Single replacements in a minibinder against an archaeal HTH arsR-type domain-containing protein

The target was an HTH arsR-type domain-containing protein from Archaea.

Target sequence: MELEQLFTDQKWNILFHLSTGEFSPLQLAHKTNTTISNISQQLRLLEAAGLVKKKKISNRDKGKPRALFTLTDDYAYLISITKNFASKRLLALTDYHKAILKIWSLADAKKHPVVAQAYATLLPSLAEFDCIYIAENSKGLEMKLVFNGSKAAPQLLKDLQKEKLFTENGLLFEAIDRQSFSELKRKDASEYLVLHDPEGMIQTGNRAFKNVRNEMNGEVESK

Starting binder sequence: MTEFAQYLEKLKQVKEKKENGEISEEDASDMQQALDFLAAFAAPEATPEERKEFTRTYLEIMK

Predicted structure:
Amino acid sequence: MELEQLFTDQKWNILFHLSTGEFSPLQLAHKTNTTISNISQQLRLLEAAGLVKKKKISNRDKGKPRALFTLTDDYAYLISITKNFASKRLLALTDYHKAILKIWSLADAKKHPVVAQAYATLLPSLAEFDCIYIAENSKGLEMKLVFNGSKAAPQLLKDLQKEKLFTENGLLFEAIDRQSFSELKRKDASEYLVLHDPEGMIQTGNRAFKNVRNEMNGEVESK
Amino acid sequence: MTEFAQYLEKLKQVKEKKENGEISEEDASDMQQALDFLAAFAAPEATPEERKEFTRTYLEIMK
Repeated sequence: MELEQLFTDQKWNILFHLSTGEFSPLQLAHKTNTTISNISQQLRLLEAAGLVKKKKISNRDKGKPRALFTLTDDYAYLISITKNFASKRLLALTDYHKAILKIWSLADAKKHPVVAQAYATLLPSLAEFDCIYIAENSKGLEMKLVFNGSKAAPQLLKDLQKEKLFTENGLLFEAIDRQSFSELKRKDASEYLVLHDPEGMIQTGNRAFKNVRNEMNGEVESK
Repeated sequence: MTEFAQYLEKLKQVKEKKENGEISEEDASDMQQALDFLAAFAAPEATPEERKEFTRTYLEIMK
């Protein structure tokens, strides 16, 4: 099956709902407003493509175990087509890849490689931070580093602040200890671009991204 | 050659072609953004020096 065939409206709708949880074919039929027979057929195709998998549930309420479906992994289907360059790739997403997609959402394209480079520099030390996020203020973009008391964080911050590739291209850095972060009142997490938050200290960022896929009924948003 | 190194080499070719007038500013902008997007996903396999070189080259194309 060609990858392009995996992203028909119906298959997309199934994948969208599975991104929010695990569901039976019956539940998916209700959520997608179609028949169980159609959903079962589509799930077989998605399962054969390796995008979804069956999870057996031991259910003592009734003799037959119910099957729930879930995504096999988090994916991105990357299609780049320009003059003299074309590429497509299905990529299983790591947490790093998810942060890159968020960085790509920044409106200023000049910031994309700068912020991505700064984040890649932090990768070996991610365990030293409770979360990392981007905020915009009057001075430009600021990468906020919430650390958990690591002795290495102050030196890492100084190294980042010395790198002219970042500071001369409008990326600033601030370290915040965990207690100071906990005392801040977060009025609008949609103003933050959360790159690393394993404990979920900043909860609402996902709803702030423009998600044109919420309009899966075939209507086109003209804005 | 790693995937990141391949994207870096292509980015250098975009810079050279723009400087030589072989491609327009608009085409160079489209190509560098596509390469940046792909290279960013491959960046963990690269050395810090390769990543810095990519970013510098990218910004030089925009000038």

All structures and changes in binding described here were predicted by computation, and none was confirmed by measurement.

The Q32A replacement, in helix 2 of the binder, was predicted to strengthen binding greatly relative to the starting design. Neither glutamine nor alanine made a consistent contact with the target at this position. New contacts appeared elsewhere: binder Q33 met target A109, binder R51 reached target Q117, and binder Y58 formed a hydrogen bond to the backbone of target A109. Alanine favors helix formation, so it may have stabilized helix 2 or changed how the binder sat on the target, although this is an inference. Q32A was carried forward.

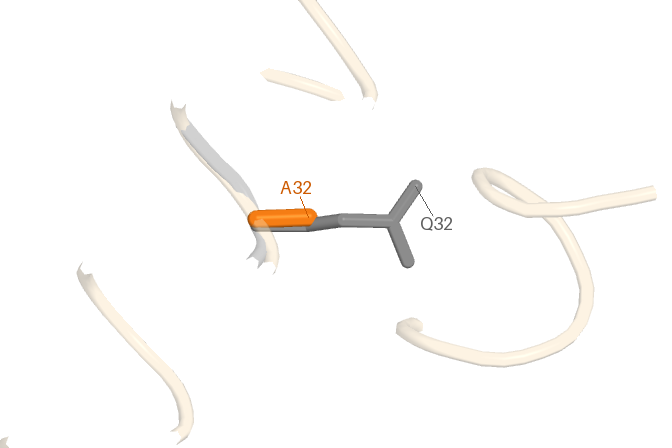
The Q32A site, with the old side chain in gray and the new one in orange; target residues, blue in the close-ups, were too distant to be drawn here. Throughout, dashed lines are the polar contacts of just the one model drawn; the description keeps to bonds found in a majority of the models.

With L38W, also in helix 2, predicted binding improved over the best design so far. The leucine had rested against target F85 alone. The tryptophan kept that contact, spread across target strand residues L78, I79, S80, S87, K88 and R89, and formed a hydrogen bond to S80. Its broad ring probably covered surface that leucine could not reach, while the ring NH offered a partner for the serine. L38W was retained alongside Q32A.

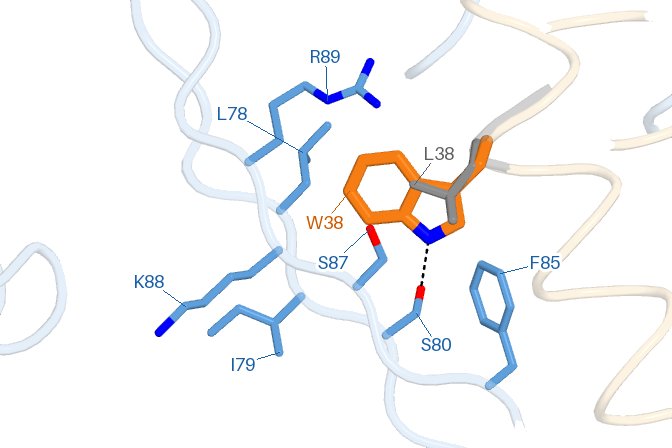
L38W with target residues L78, I79, S80, F85, S87, K88 and R89.

In the F37S variant, the binder's modelled hold on the target was weaker. From helix 2, the phenylalanine had lain against a hydrophobic patch formed by target L78, L101 and W104, whereas serine reached only W104. New contacts from binder F41 to target W104 and from binder L59 to target V114 did not make up the difference. A small polar side chain presumably left too much of the patch uncovered, and F37 was kept.

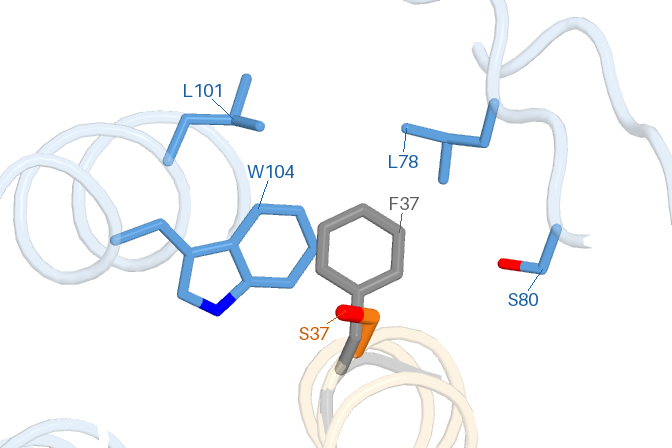
F37S with target residues L78, S80, L101 and W104.

In the model, T55Q in helix 3 appeared to leave the binder far worse at binding the target. Both side chains contacted target P113, V114 and L165, and the only contact lost was between binder Y58 and target A109. The contacts alone did not explain so large a decline. One possibility is that compact threonine fitted this nonpolar surface better than a longer side chain ending in a polar amide. T55 was kept.

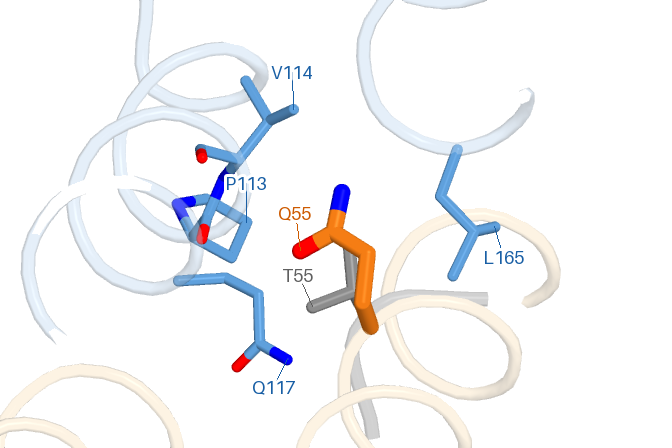
T55Q with target residues P113, V114, Q117 and L165.

The M31Q variant was probably indistinguishable from the best design so far in predicted binding. This helix 2 methionine only grazed target T82, K83 and N84, and glutamine grazed K83 and N84. With so little contact, exchanging a nonpolar side chain for a polar one apparently mattered little. The replacement was not adopted.

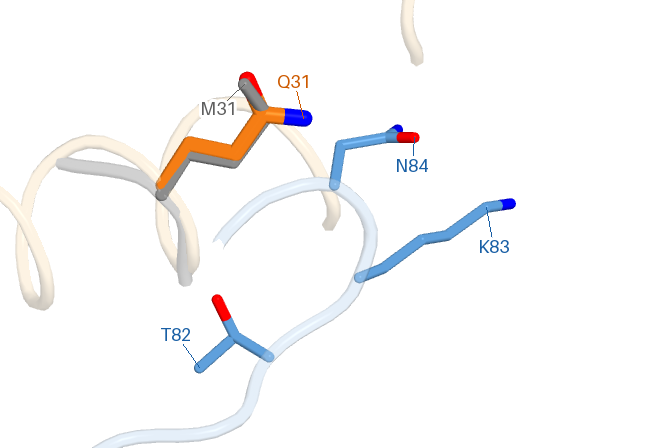
M31Q with target residues T82, K83 and N84.

D30S, at the neighboring position, probably made no difference to computed binding. Aspartate and serine each made only marginal contact with target T82, suggesting that the negative charge contributed little there. D30 remained in place.

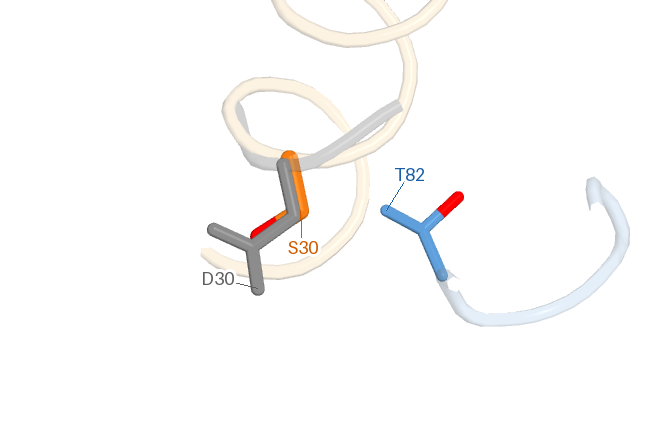
D30S beside target residue T82.

D36A, in helix 2, was predicted to strengthen binding. The aspartate had pressed against target P113, whereas alanine only brushed P113 and W104. Elsewhere, binder A40 gained contact with target W104, and binder L59 exchanged its contact with target K110 for contacts with target V114 and N169. A carboxylate is costly to strip of water beside nonpolar residues, so removing it may have relieved that cost and let nearby residues settle against the target. D36A joined Q32A and L38W in the best design so far.

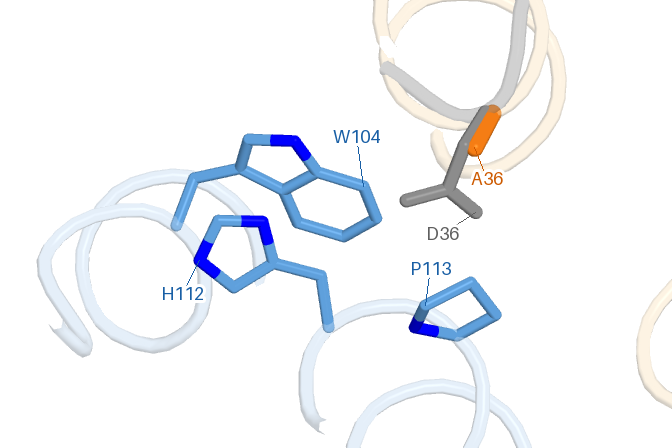
D36A with target residues W104, H112 and P113.

With Q33M, predicted binding held steady against this updated design. Glutamine and methionine both reached from helix 2 to lie against target A109. The more hydrophobic side chain found no additional partner, which may explain the lack of benefit, and Q33 was retained.

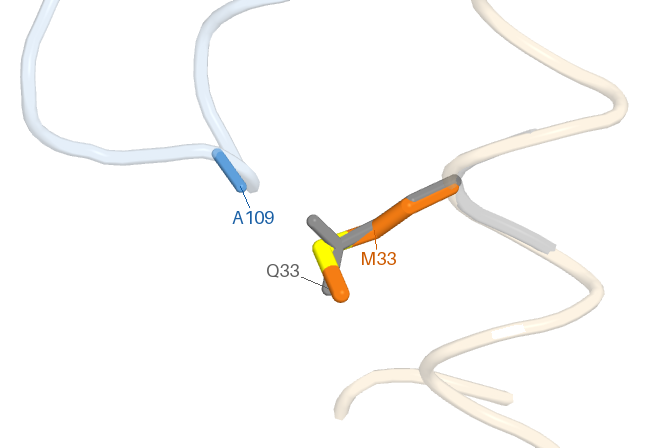
Q33M beside target residue A109.

In the M31E variant, the binder's computed hold on the target was unchanged. The methionine now made a firmer contact with target loop residue N84, and glutamate preserved it, while binder Y7 gained contact with target F85. The added negative charge formed no salt bridge with nearby target K83. The replacement was set aside.

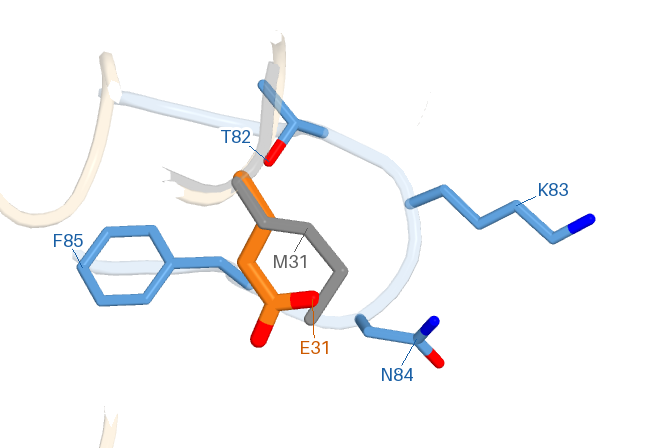
M31E with target residues T82, K83, N84 and F85.

As modelled, K52E in helix 3 appeared to leave the binder no better or worse at binding. The lysine had formed a salt bridge with target E163 and rested against target L165. Glutamate lost both interactions and placed a like charge near E163. Such a change would ordinarily be unfavorable, so the contacts did not account for the result, though screening by water may have softened the effect of the charges. K52 stayed.

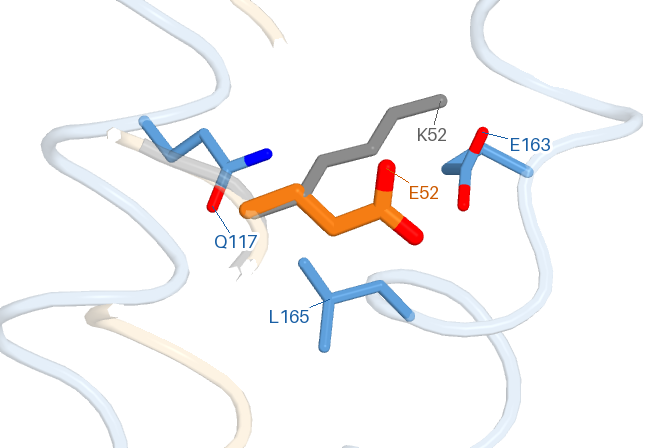
K52E with target residues Q117, E163 and L165.

Predicted binding for F37Y was probably no different from that of the best design so far. Tyrosine contacted target L78, L101 and W104, just as phenylalanine did. Taken with the loss predicted for serine, this suggested that the patch needed a large side chain such as an aromatic ring, and that an added hydroxyl was tolerated without benefit. F37 was again kept.

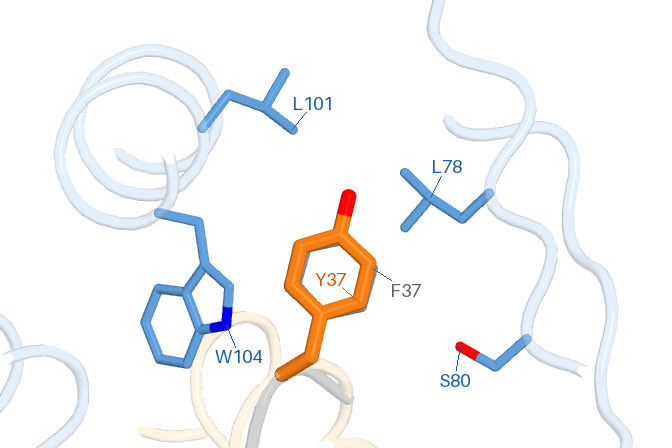
F37Y with target residues L78, S80, L101 and W104.

Q33N probably had no effect on modelled binding. The shorter asparagine scarcely reached target A109, against which glutamine had rested, and binder Y58 also stopped resting against that residue. Close packing around target A109 therefore seemed dispensable, which also made its loss an unlikely sole explanation for the T55Q result. Q33N was not carried forward.

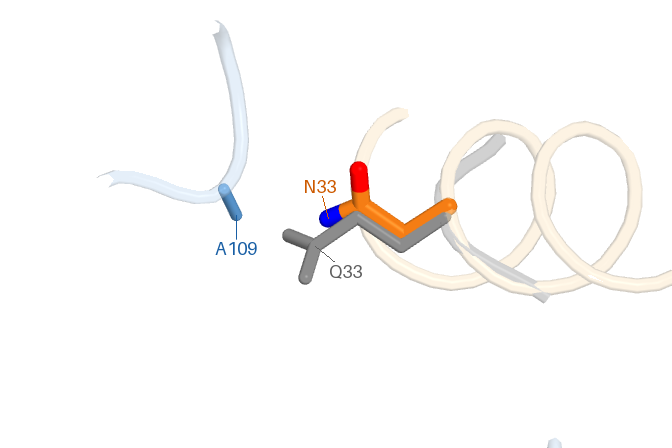
Q33N beside target residue A109.

P44V, at the end of helix 2, was predicted to leave binding unchanged. Proline had contacted target Y96 and L123, and valine kept only the contact with Y96. The L123 contact may have been minor, or its loss may have been offset by the change from proline's constrained backbone. P44 was retained.

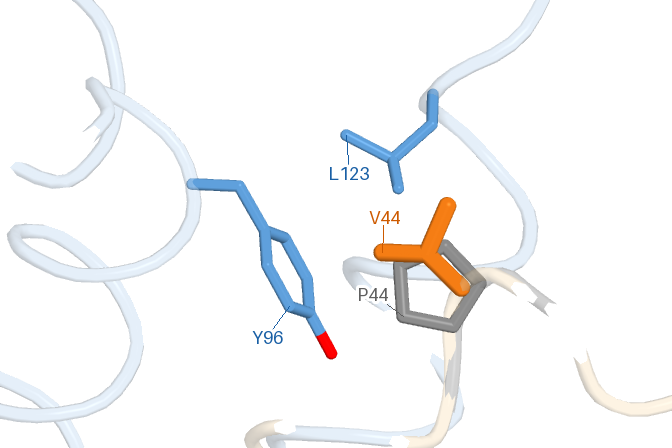
P44V with target residues Y96 and L123.

When M31Q was tried again, now in the design containing D36A, computed binding held steady. In place of methionine's contact with target N84, glutamine lay against target K83 and formed a hydrogen bond to its backbone. Binder Y7 also met target F85. A hydrogen bond to a loop may merely replace bonds to water, which could explain the absence of a gain. M31 was left in place.

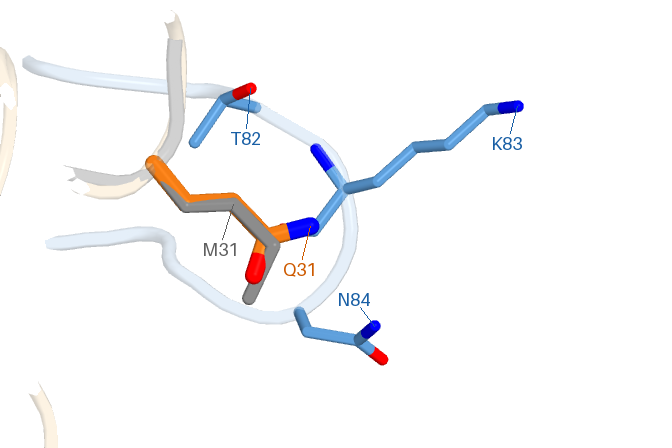
M31Q shown near target residues T82, K83 and N84.

In the D30A variant, the binder's predicted hold on the target was about the same. Alanine, like aspartate, only skimmed target T82, and binder L59 lost its contact with target N169. Together with D30S, this suggested that position 30 was peripheral, and that the benefit of replacing aspartate with alanine at position 36 depended on its surroundings. D30A was not adopted.

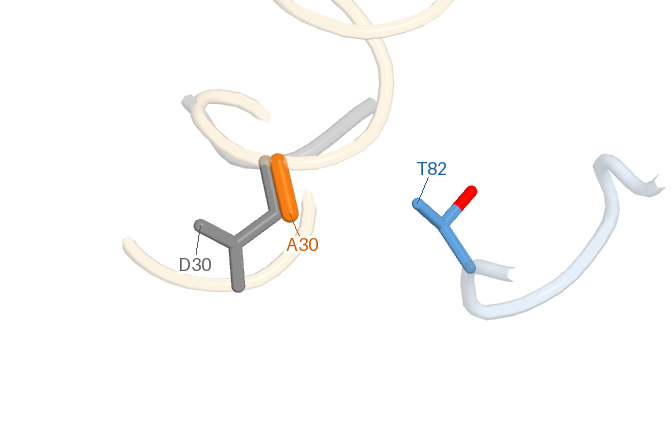
D30A beside target residue T82.

In the model, L59H in helix 3 appeared neither to help nor to harm binding. Leucine had contacted target V114 and N169; histidine gave up V114 but stayed against N169 and formed a hydrogen bond to it. Binder K52 gained packing against target E163, while contacts from binder T55 to target P113 and from binder M62 to target K110 disappeared. The gains and losses may have roughly cancelled, and L59 was kept.

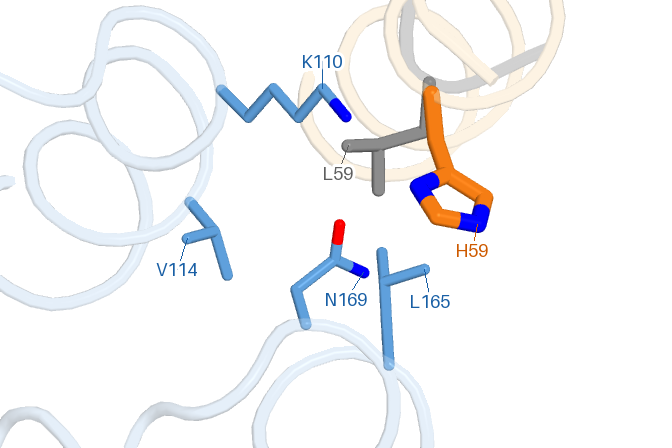
L59H with target residues K110, V114, L165 and N169.

The R51T variant was probably level with the best design so far in predicted binding. This helix 3 arginine had extended along target Q117 and A120, whereas the shorter threonine reached only Q117. Binder L59 also lost contact with target N169. Neither the length nor the charge of arginine seemed essential, but the replacement offered no advantage and was not retained.

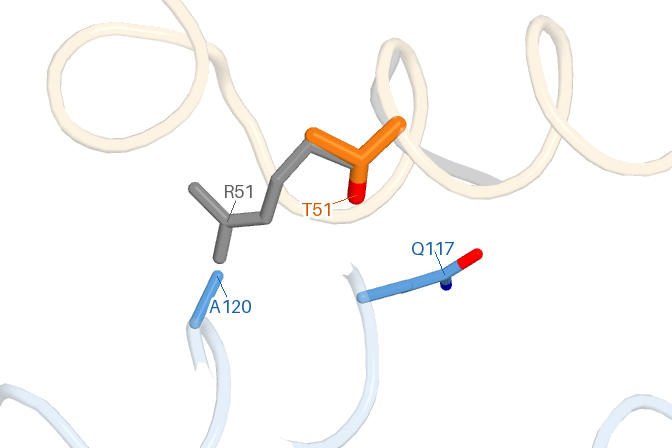
R51T with target residues Q117 and A120.

The best design overall carried Q32A, L38W and D36A. It was predicted to bind far better than the starting design, and its interface was modelled with confidence.

Final binder sequence: MTEFAQYLEKLKQVKEKKENGEISEEDASDMAQALAFWAAFAAPEATPEERKEFTRTYLEIMK

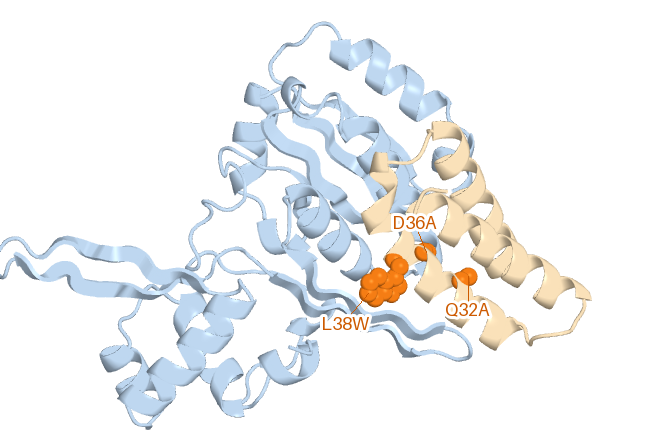
The whole final complex, with the target in pale blue, the binder in pale orange and the side chains that differ from the start as orange spheres.

Overall, the predictions favored large aromatic side chains on binder helix 2. Position 38 was better served by tryptophan than by leucine, covering the target strands around F85 and forming a hydrogen bond to target S80. Position 37 accepted phenylalanine or tyrosine against target L78, L101 and W104. Smaller side chains were preferred elsewhere: alanine at position 36 near target P113, threonine at position 55 against target P113, V114 and L165, and alanine at position 32, where the effect appeared to be indirect.

The modelled interface also included binder F41 against target L78, L91, H97, I100 and L101, a backbone hydrogen bond from binder A40 to target Y96, and binder Y58 against target A109 and P113. Salt bridges joined binder E3 and D27 to target R89 and K83, respectively. These binder positions were never varied, so their importance remained untested.

Binder positions 30, 31, 33, 44, 51, 52 and 59 tolerated the replacements tried, and new hydrogen bonds at 31 and 59 brought no predicted gain. The predictions instead favored covering the target's nonpolar surface with side chains of fitting size, while avoiding a small polar residue such as serine at 37, a longer polar one such as glutamine at 55, and an aspartate at 36.